# A nanobody against a Bacteroidales MarR family regulator

Target, a MarR family transcriptional regulator from Bacteroidales: MKFLCALRDLQRAMVLYENSFLNAYGISLNEGMLLCCLSDKQLKATELAESIELTCSNCSKVIKLAEDKGYIARKIGKEDKRQMLFTLTESGKQKIVEIETNTIALPEVLQDYIKCYENKPNLN

Starting nanobody: QVQLQESGGGLVQAGGSLRLSCAASGTSVSSNPMGWYRQAPGKEREFVATIYRVGITDYADSVKGRFTISRDNAKNTVYLQMNSLKPEDTAVYYCAVILRYLGGGPPGPAYWGQGTQVTVSS

A model of the two together, with the target as the first chain:
Amino acid sequence: MKFLCALRDLQRAMVLYENSFLNAYGISLNEGMLLCCLSDKQLKATELAESIELTCSNCSKVIKLAEDKGYIARKIGKEDKRQMLFTLTESGKQKIVEIETNTIALPEVLQDYIKCYENKPNLN
Amino acid sequence: QVQLQESGGGLVQAGGSLRLSCAASGTSVSSNPMGWYRQAPGKEREFVATIYRVGITDYADSVKGRFTISRDNAKNTVYLQMNSLKPEDTAVYYCAVILRYLGGGPPGPAYWGQGTQVTVSS
Repeated sequence: MKFLCALRDLQRAMVLYENSFLNAYGISLNEGMLLCCLSDKQLKATELAESIELTCSNCSKVIKLAEDKGYIARKIGKEDKRQMLFTLTESGKQKIVEIETNTIALPEVLQDYIKCYENKPNLN
Repeated sequence: QVQLQESGGGLVQAGGSLRLSCAASGTSVSSNPMGWYRQAPGKEREFVATIYRVGITDYADSVKGRFTISRDNAKNTVYLQMNSLKPEDTAVYYCAVILRYLGGGPPGPAYWGQGTQVTVSS
């Protein structure tokens, strides 16, 4: 039973962080992840869904929320004019900088994982 | 293991220019904000410039208009172009990876290079 209690503690910590993220930045964690994926590249909807590990339906909802807030825009692909690529607007870039500079506290139970993740070697 | 190697420092006359380079290994220069800092003798290390993941830049007031931070993702290198140099710019210049503090608050430098000396003579 201690194993399941530990899993519940992690789940509750994640819910608390997601709520804090939304309250601090006015976007969901999934919206933040979507903007992060576009920080250095332009991606089509299927690539975004794969990158943030959402279904196409759920990713479309996240895309709409970010687009309605003015953080991302659509553009026609250069090589395939039937493809729509998403890119950050200037407002979207500023939102990412806000998240990077105006940090919120991570629940303590999650901090050890994040420290370990950030220290992982780059295995190019 | 994150390693940062600065180069391009040296002696230059006031009004001159230098370009500093910071070659990274063990991390990508596009994965986190990257910064330049400097430390003059007997003073604390101070902020010079940051380039964010999205390419937005920020500068200390004392260097705005004279210094430009940039990066080349293909070479995994960050640059600091320093123009119109003044004797007050004399310092050891350090490259850093900027990481968030997990308990909240402002992010800050976490991994440092060894530094490169810049000396500006009058």

The nanobody's CDR2 loop lies against the target helix running from Lys93 to Thr101. CDR3 follows the target loop around Thr103 and reaches the helix bearing Gln111, Ile114 and Lys115, while CDR1 sits mostly at the edge. All structures and changes in binding here come from computation, not experiment.

Numbering is sequential along each chain, and residues are the nanobody's unless called the target's. Each candidate is built on and compared with the reference, the best design so far.

## The CDR1 edge and the two helices

Can G26Q, at a CDR1 glycine with no steady target contact, be regarded as beneficial? No, it is predicted to be inconsequential. Gln26 only grazes target Asn122, probably too lightly to matter.

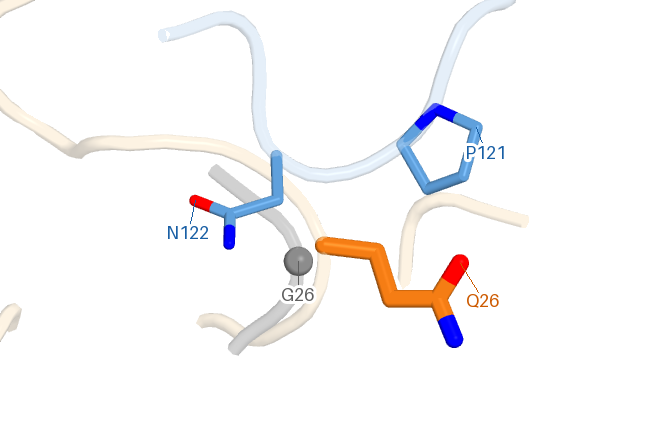
G26Q near target Pro121 and Asn122, with the old side chain gray, the new one orange and target residues blue. Each close-up shows one of several predicted models, with close polar atoms joined by dashes; only those that persist from model to model count as bonds in the text.

Is this binder improved by V54I+L102M? Val54 nestles against target Ser39, Lys93 and Ile96. Leu102 rests on target Gln111, Ile114 and Lys115 and shares a backbone hydrogen bond with target Leu106. It appears not; predicted binding worsens. No reliable pose emerges, so although both mutations stay hydrophobic, either may fit poorly.

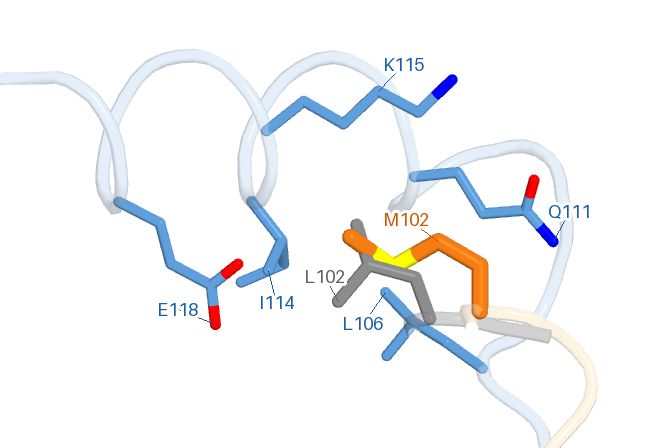
L102M with target Leu106, Gln111, Ile114 and Lys115.

Briefly: Y52I+L102S+Y111W and binding? Tyr52 lies on target Val97 and Thr101, Leu102 holds its helix patch, and Tyr111 brushes target Glu118 and Asn119. The trio is predicted to impair it. The binder cannot be placed with confidence, perhaps because two contact side chains shrink at once.

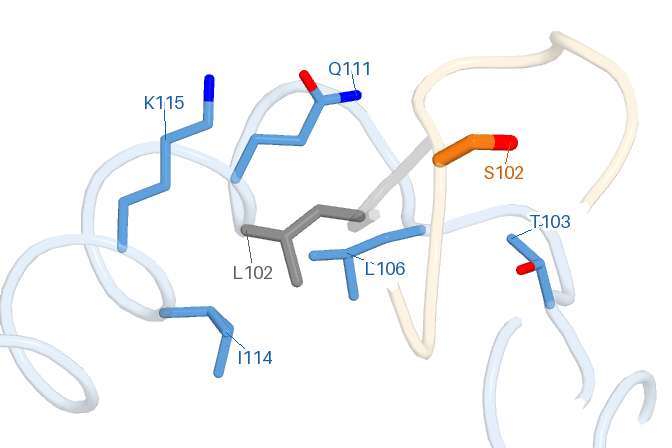
L102S with target Leu106, Gln111, Ile114 and Lys115.

Would T27Y+S28R+R53S hurt how this binder sticks? Thr27 and Ser28 make no lasting contact, while Arg53 forms a salt bridge with target Glu100 and a hydrogen bond to the backbone of target Cys36. No, it should help, according to the prediction, and this candidate becomes the reference. Ser53 hydrogen-bonds to target Glu100 through both backbone and side chain, Arg28 skims target Leu123 and Asn124, and Tyr27 stays free. A compact polar residue may suit position 53, though no mutation is isolated.

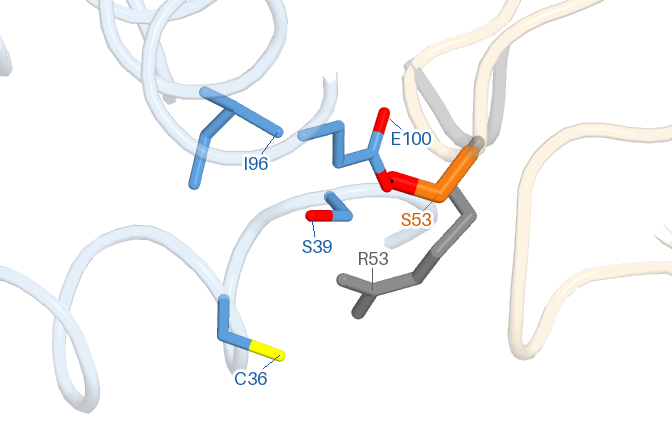
R53S with target Cys36, Ser39, Ile96 and Glu100.

## Around target Glu100 and Thr103

So if I introduce L102R+G104P, replacing the helix-facing leucine and a glycine that grazes target residues 103 to 105, does binding go down? No, it is predicted to hold steady, and the reference stays. Neither new residue keeps a stable contact, and Gly105 loses its hydrogen bond to target Thr103. However, Tyr101 picks up target Leu106 and Glu118, and Pro107 picks up target Thr103, so a rearranged CDR3 may compensate.

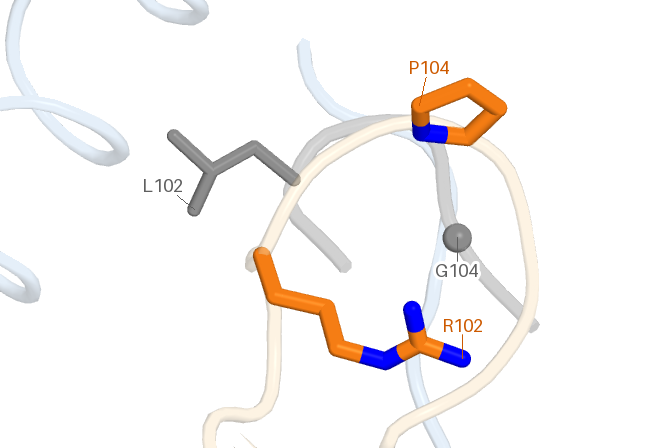
L102R+G104P, with the old binder laid onto the new pose and no target residue close enough to draw.

Can P33R+G104K be regarded as beneficial? Pro33 in CDR1 leans on target Glu100, and Gly104 skirts the target loop. No, it is predicted to be detrimental. Arg33 merely brushes target Glu100 and Thr101, and Lys104 finds no partner. Tyr52 gains contact with target Glu100, but Arg100, Gly105 and Pro107 each lose a contact, suggesting that the long side chains unsettle CDR3.

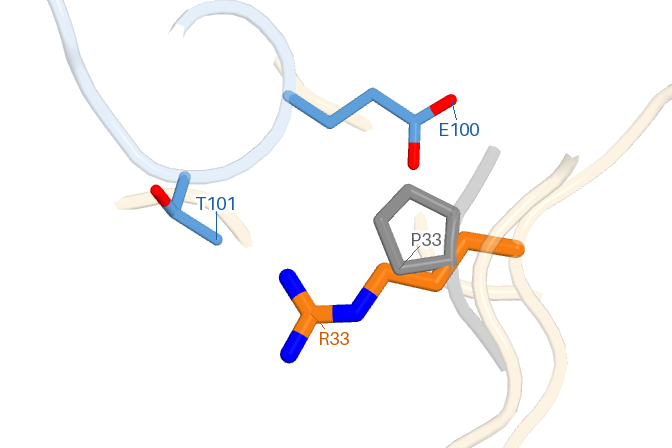
P33R with target Glu100 and Thr101.

Is this binder improved by S31G+S53R+R100N? Ser31 has no steady partner, Ser53 bonds to target Glu100, and Arg100 bonds to the backbone of target Ile99 while lying against target Thr103. It appears not; predicted binding worsens sharply, with no trustworthy pose. Since the starting design accommodates Arg53, losing the long reach of Arg100 is a plausible but unproven cause.

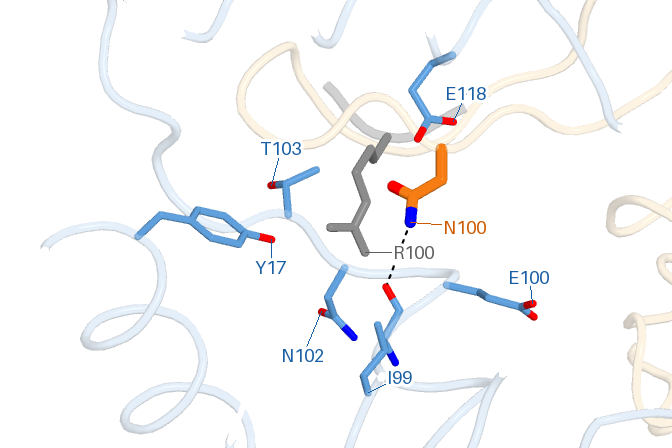
R100N with target Ile99, Glu100, Asn102 and Thr103.

Briefly: R28T+I56V and binding? Arg28 skims the target's C-terminus, and Ile56 covers target Lys93 and Val97. No effect is predicted, so neither mutation is kept. Thr28 loses touch and Val56 retains only target Val97, which suggests that the lost contacts contribute little.

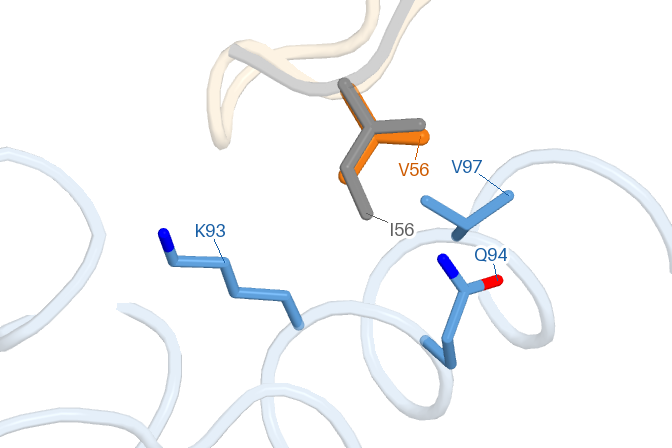
I56V with target Lys93, Gln94 and Val97.

Would Y101N, at a CDR3 tyrosine that only brushes target Thr103, hurt how this binder sticks? No, it is predicted to help, and it joins the reference. Asn101 touches that threonine just as lightly, so the contacts do not explain the gain.

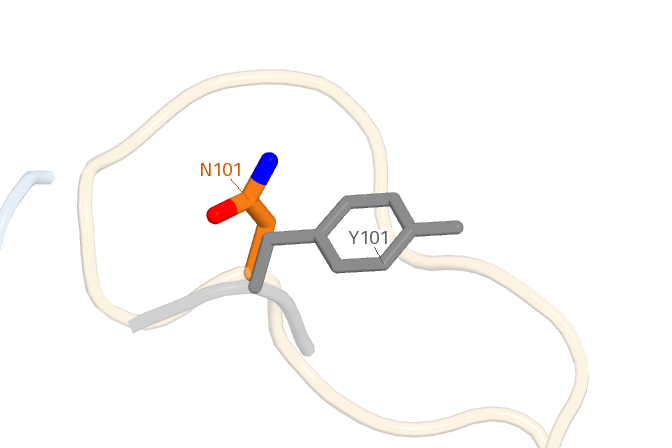
Y101N, with no target residue close enough to draw.

So if I introduce S30T+Y52R+G104V, does binding go down? Ser30 grazes target Asp40, Tyr52 lies on target Val97 and Thr101, and Gly104 borders the target loop. Yes, the predicted drop is large, and no dependable pose is found. A charge beside nonpolar target Val97 could be costly, as could a branched residue in the glycine-rich loop.

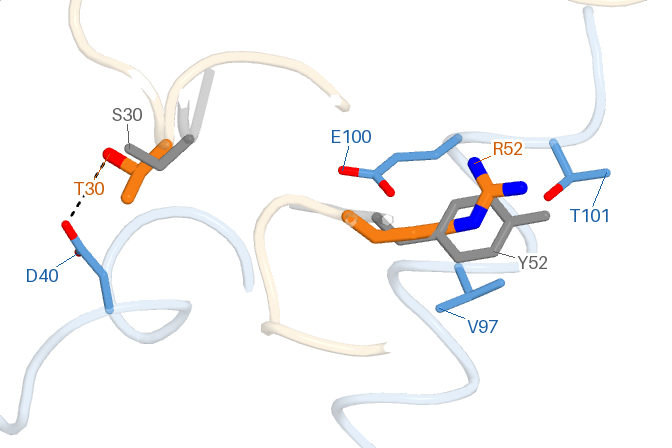
Y52R and S30T with target Asp40, Val97, Glu100 and Thr101.

Can N32D, at a CDR1 residue in faint contact with target Glu100, be regarded as beneficial? No, it is inconsequential in the prediction. Asp32 stays equally marginal, perhaps too far out for the like charges to matter.

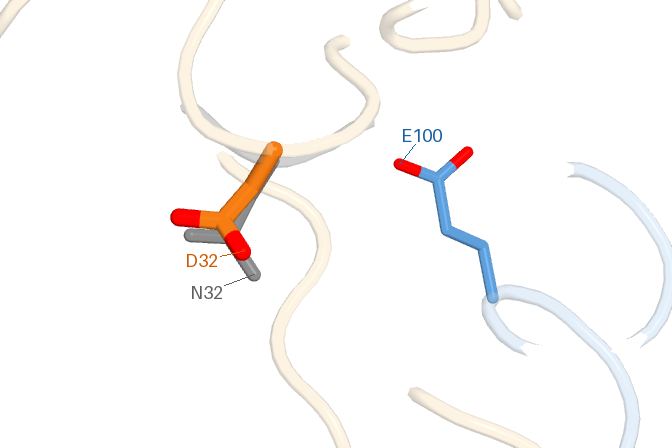
N32D with target Glu100.

## The CDR3 tip and the CDR2 contacts

Is this binder improved by L102F+G103S+P106I? Leu102 occupies its helix patch, Gly103 grazes target Ala105 and Gln111, and Pro106 grazes target Thr103. It appears not; computed binding worsens. Phe102 keeps the leucine's contacts and adds side-chain contact with target Leu106, and Asn101 gains a backbone hydrogen bond to target Thr103. Ser103 and Ile106 remain peripheral. The contacts do not explain the loss, though replacing glycine and proline might strain the loop.

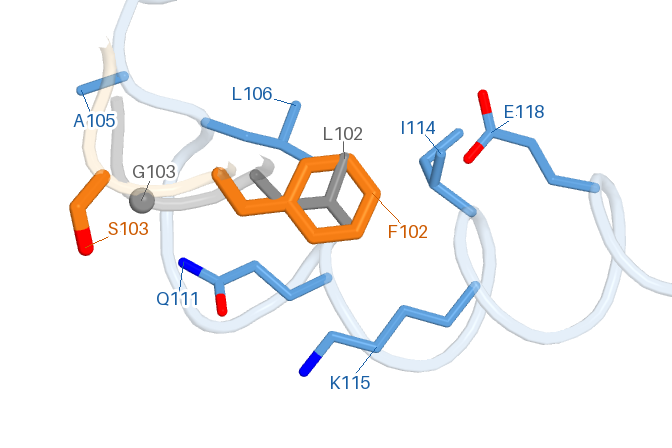
L102F and G103S with target Ala105, Leu106, Gln111, Ile114 and Lys115.

Briefly: G105E, at a glycine whose backbone hydrogen-bonds to target Thr103, and binding? No effect is expected, and the reference stands. Glu105 preserves the bond and Gly104 adds another. A bond made by the backbone can presumably survive the addition of a side chain.

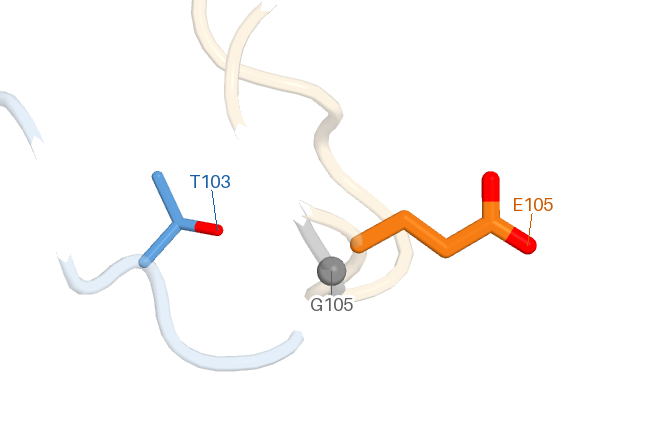
G105E with target Thr103.

Would V54L, at the valine tucked against target Ser39, Lys93 and Ile96, hurt how this binder sticks? Yes, it is predicted to hurt badly. Leu54 meets the same three residues, and Asn101 gains a backbone bond to target Thr103, but Tyr52 loses target Val97 and Ile56 loses target Lys93. The larger side chain probably props CDR2 away from the helix, which would also fit the earlier candidate carrying Ile54.

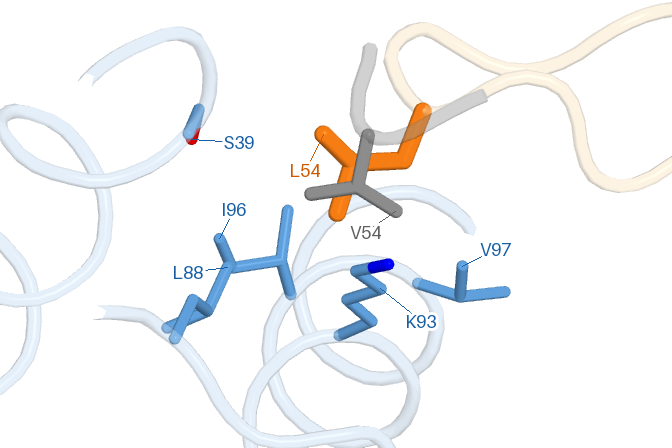
V54L with target Ser39, Leu88, Lys93, Ile96 and Val97.

So if I introduce G105T, at the glycine bonded to target Thr103, does binding go down? Yes, it is predicted to drop. The backbone bond survives, but Arg100 no longer lies against target Thr103, and both Arg100 and Pro107 pick up target Asn102. Since glutamate is tolerated here, threonine's branching close to the backbone may be what shifts the loop.

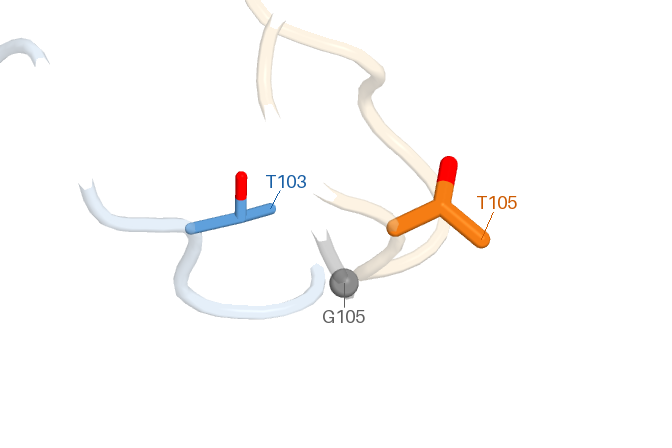
G105T with target Thr103.

Can Y52P+V54I+L99Y be regarded as beneficial? Tyr52 and Val54 sit against the target's Lys93 helix, and Leu99 brushes target Glu118. No, it is predicted to be strongly detrimental, and the pose becomes uncertain. Proline may distort CDR2 while isoleucine crowds position 54, but their effects cannot be separated from that of Tyr99.

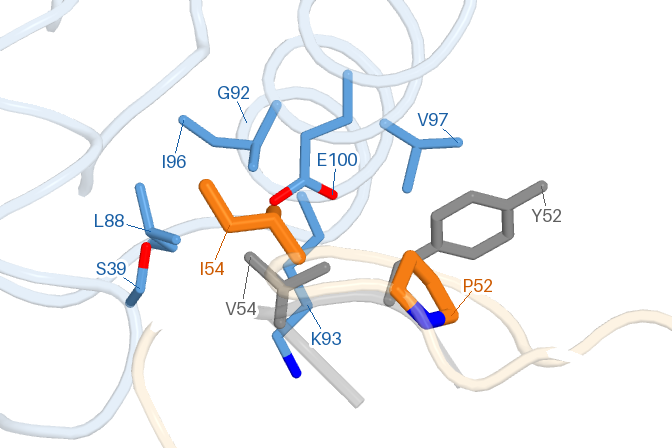
V54I and Y52P laid onto the earlier design's pose, with target Ser39, Lys93, Ile96, Val97 and Glu100.

## The flanks of CDR3 and CDR1

Is this binder improved by L99G+P107N? Leu99 brushes target Glu118, and Pro107 rests on target Thr101 and Thr103. It appears so in the prediction, and the pair enters the reference. Asn107 hydrogen-bonds to target Thr103 and to the backbones of target Glu100 and Thr101, and it lies against target Thr101 and Asn102. Gly99 makes no steady contact, Tyr52 loses target Thr101, and Gly105's bond to target Thr103 drops out in this comparison. Unlike proline, asparagine can donate hydrogen bonds, a likely advantage here, though L99G may also contribute.

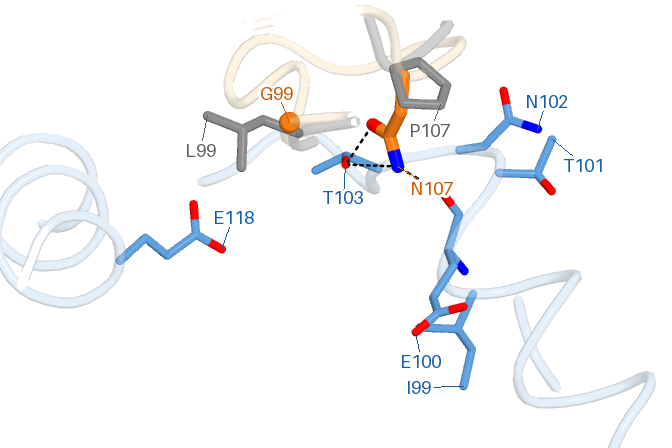
P107N and L99G with target Glu100, Thr101, Asn102, Thr103 and Glu118.

Briefly: G26Q and binding, now that Gly26 grazes target Asn122? No effect is predicted, and it is not kept. Gln26 skims target Pro121 and Asn122, apparently still too peripheral to count.

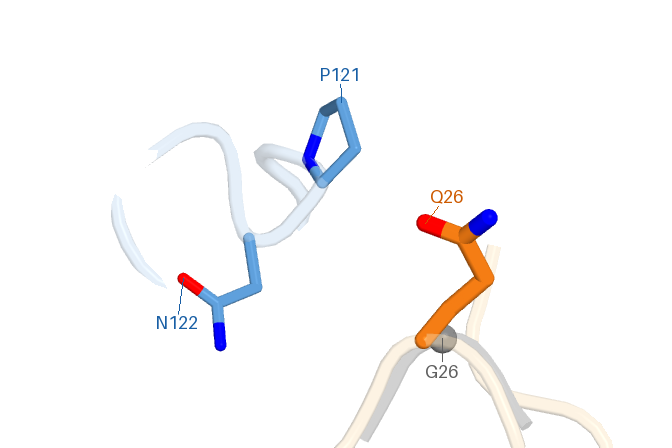
G26Q with target Pro121 and Asn122.

## The whole interface

The best design carries T27Y+S28R+R53S+L99G+Y101N+P107N: QVQLQESGGGLVQAGGSLRLSCAASGYRVSSNPMGWYRQAPGKEREFVATIYSVGITDYADSVKGRFTISRDNAKNTVYLQMNSLKPEDTAVYYCAVIGRNLGGGPNGPAYWGQGTQVTVSS

It is predicted to bind far better than the starting nanobody, with a confidently modelled interface. In the final model, Gly105 does show a backbone bond to target Thr103, Arg28 rests against target Asn122, and Tyr111 hydrogen-bonds to target Asn119.

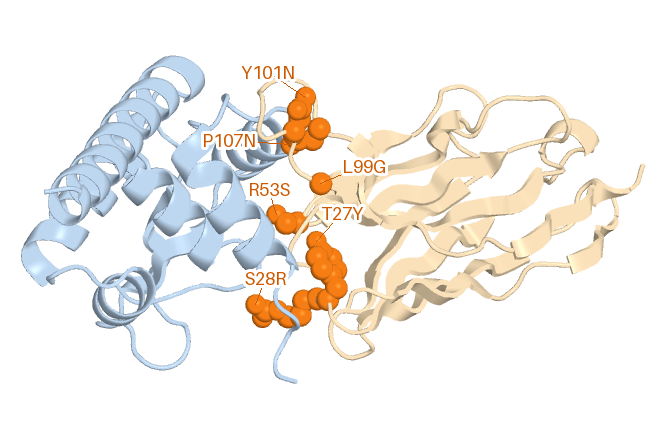
The final complex, with the target pale blue, the binder pale orange and side chains that differ from the start as orange spheres.

Against the target's Lys93 helix, the predictions favor a small valine at 54, flanked by aromatic Tyr52 and an aliphatic residue at 56. Along target residues 99 to 103, they favor Pro33 for close contact and hydrogen-bonding side chains at Ser53, Arg100 and Asn107, although these positions are only tested alongside other mutations. Asparagine is preferred to tyrosine at 101. Leu102 suits the patch at target Gln111, Ile114 and Lys115, though one rearranged loop manages without it.

The predictions argue against extra bulk at 54 and threonine at 105, and less directly against replacing Tyr52 or shortening Arg100. They show little to gain from the mutations tried at 26 and 32, on the edge of the interface.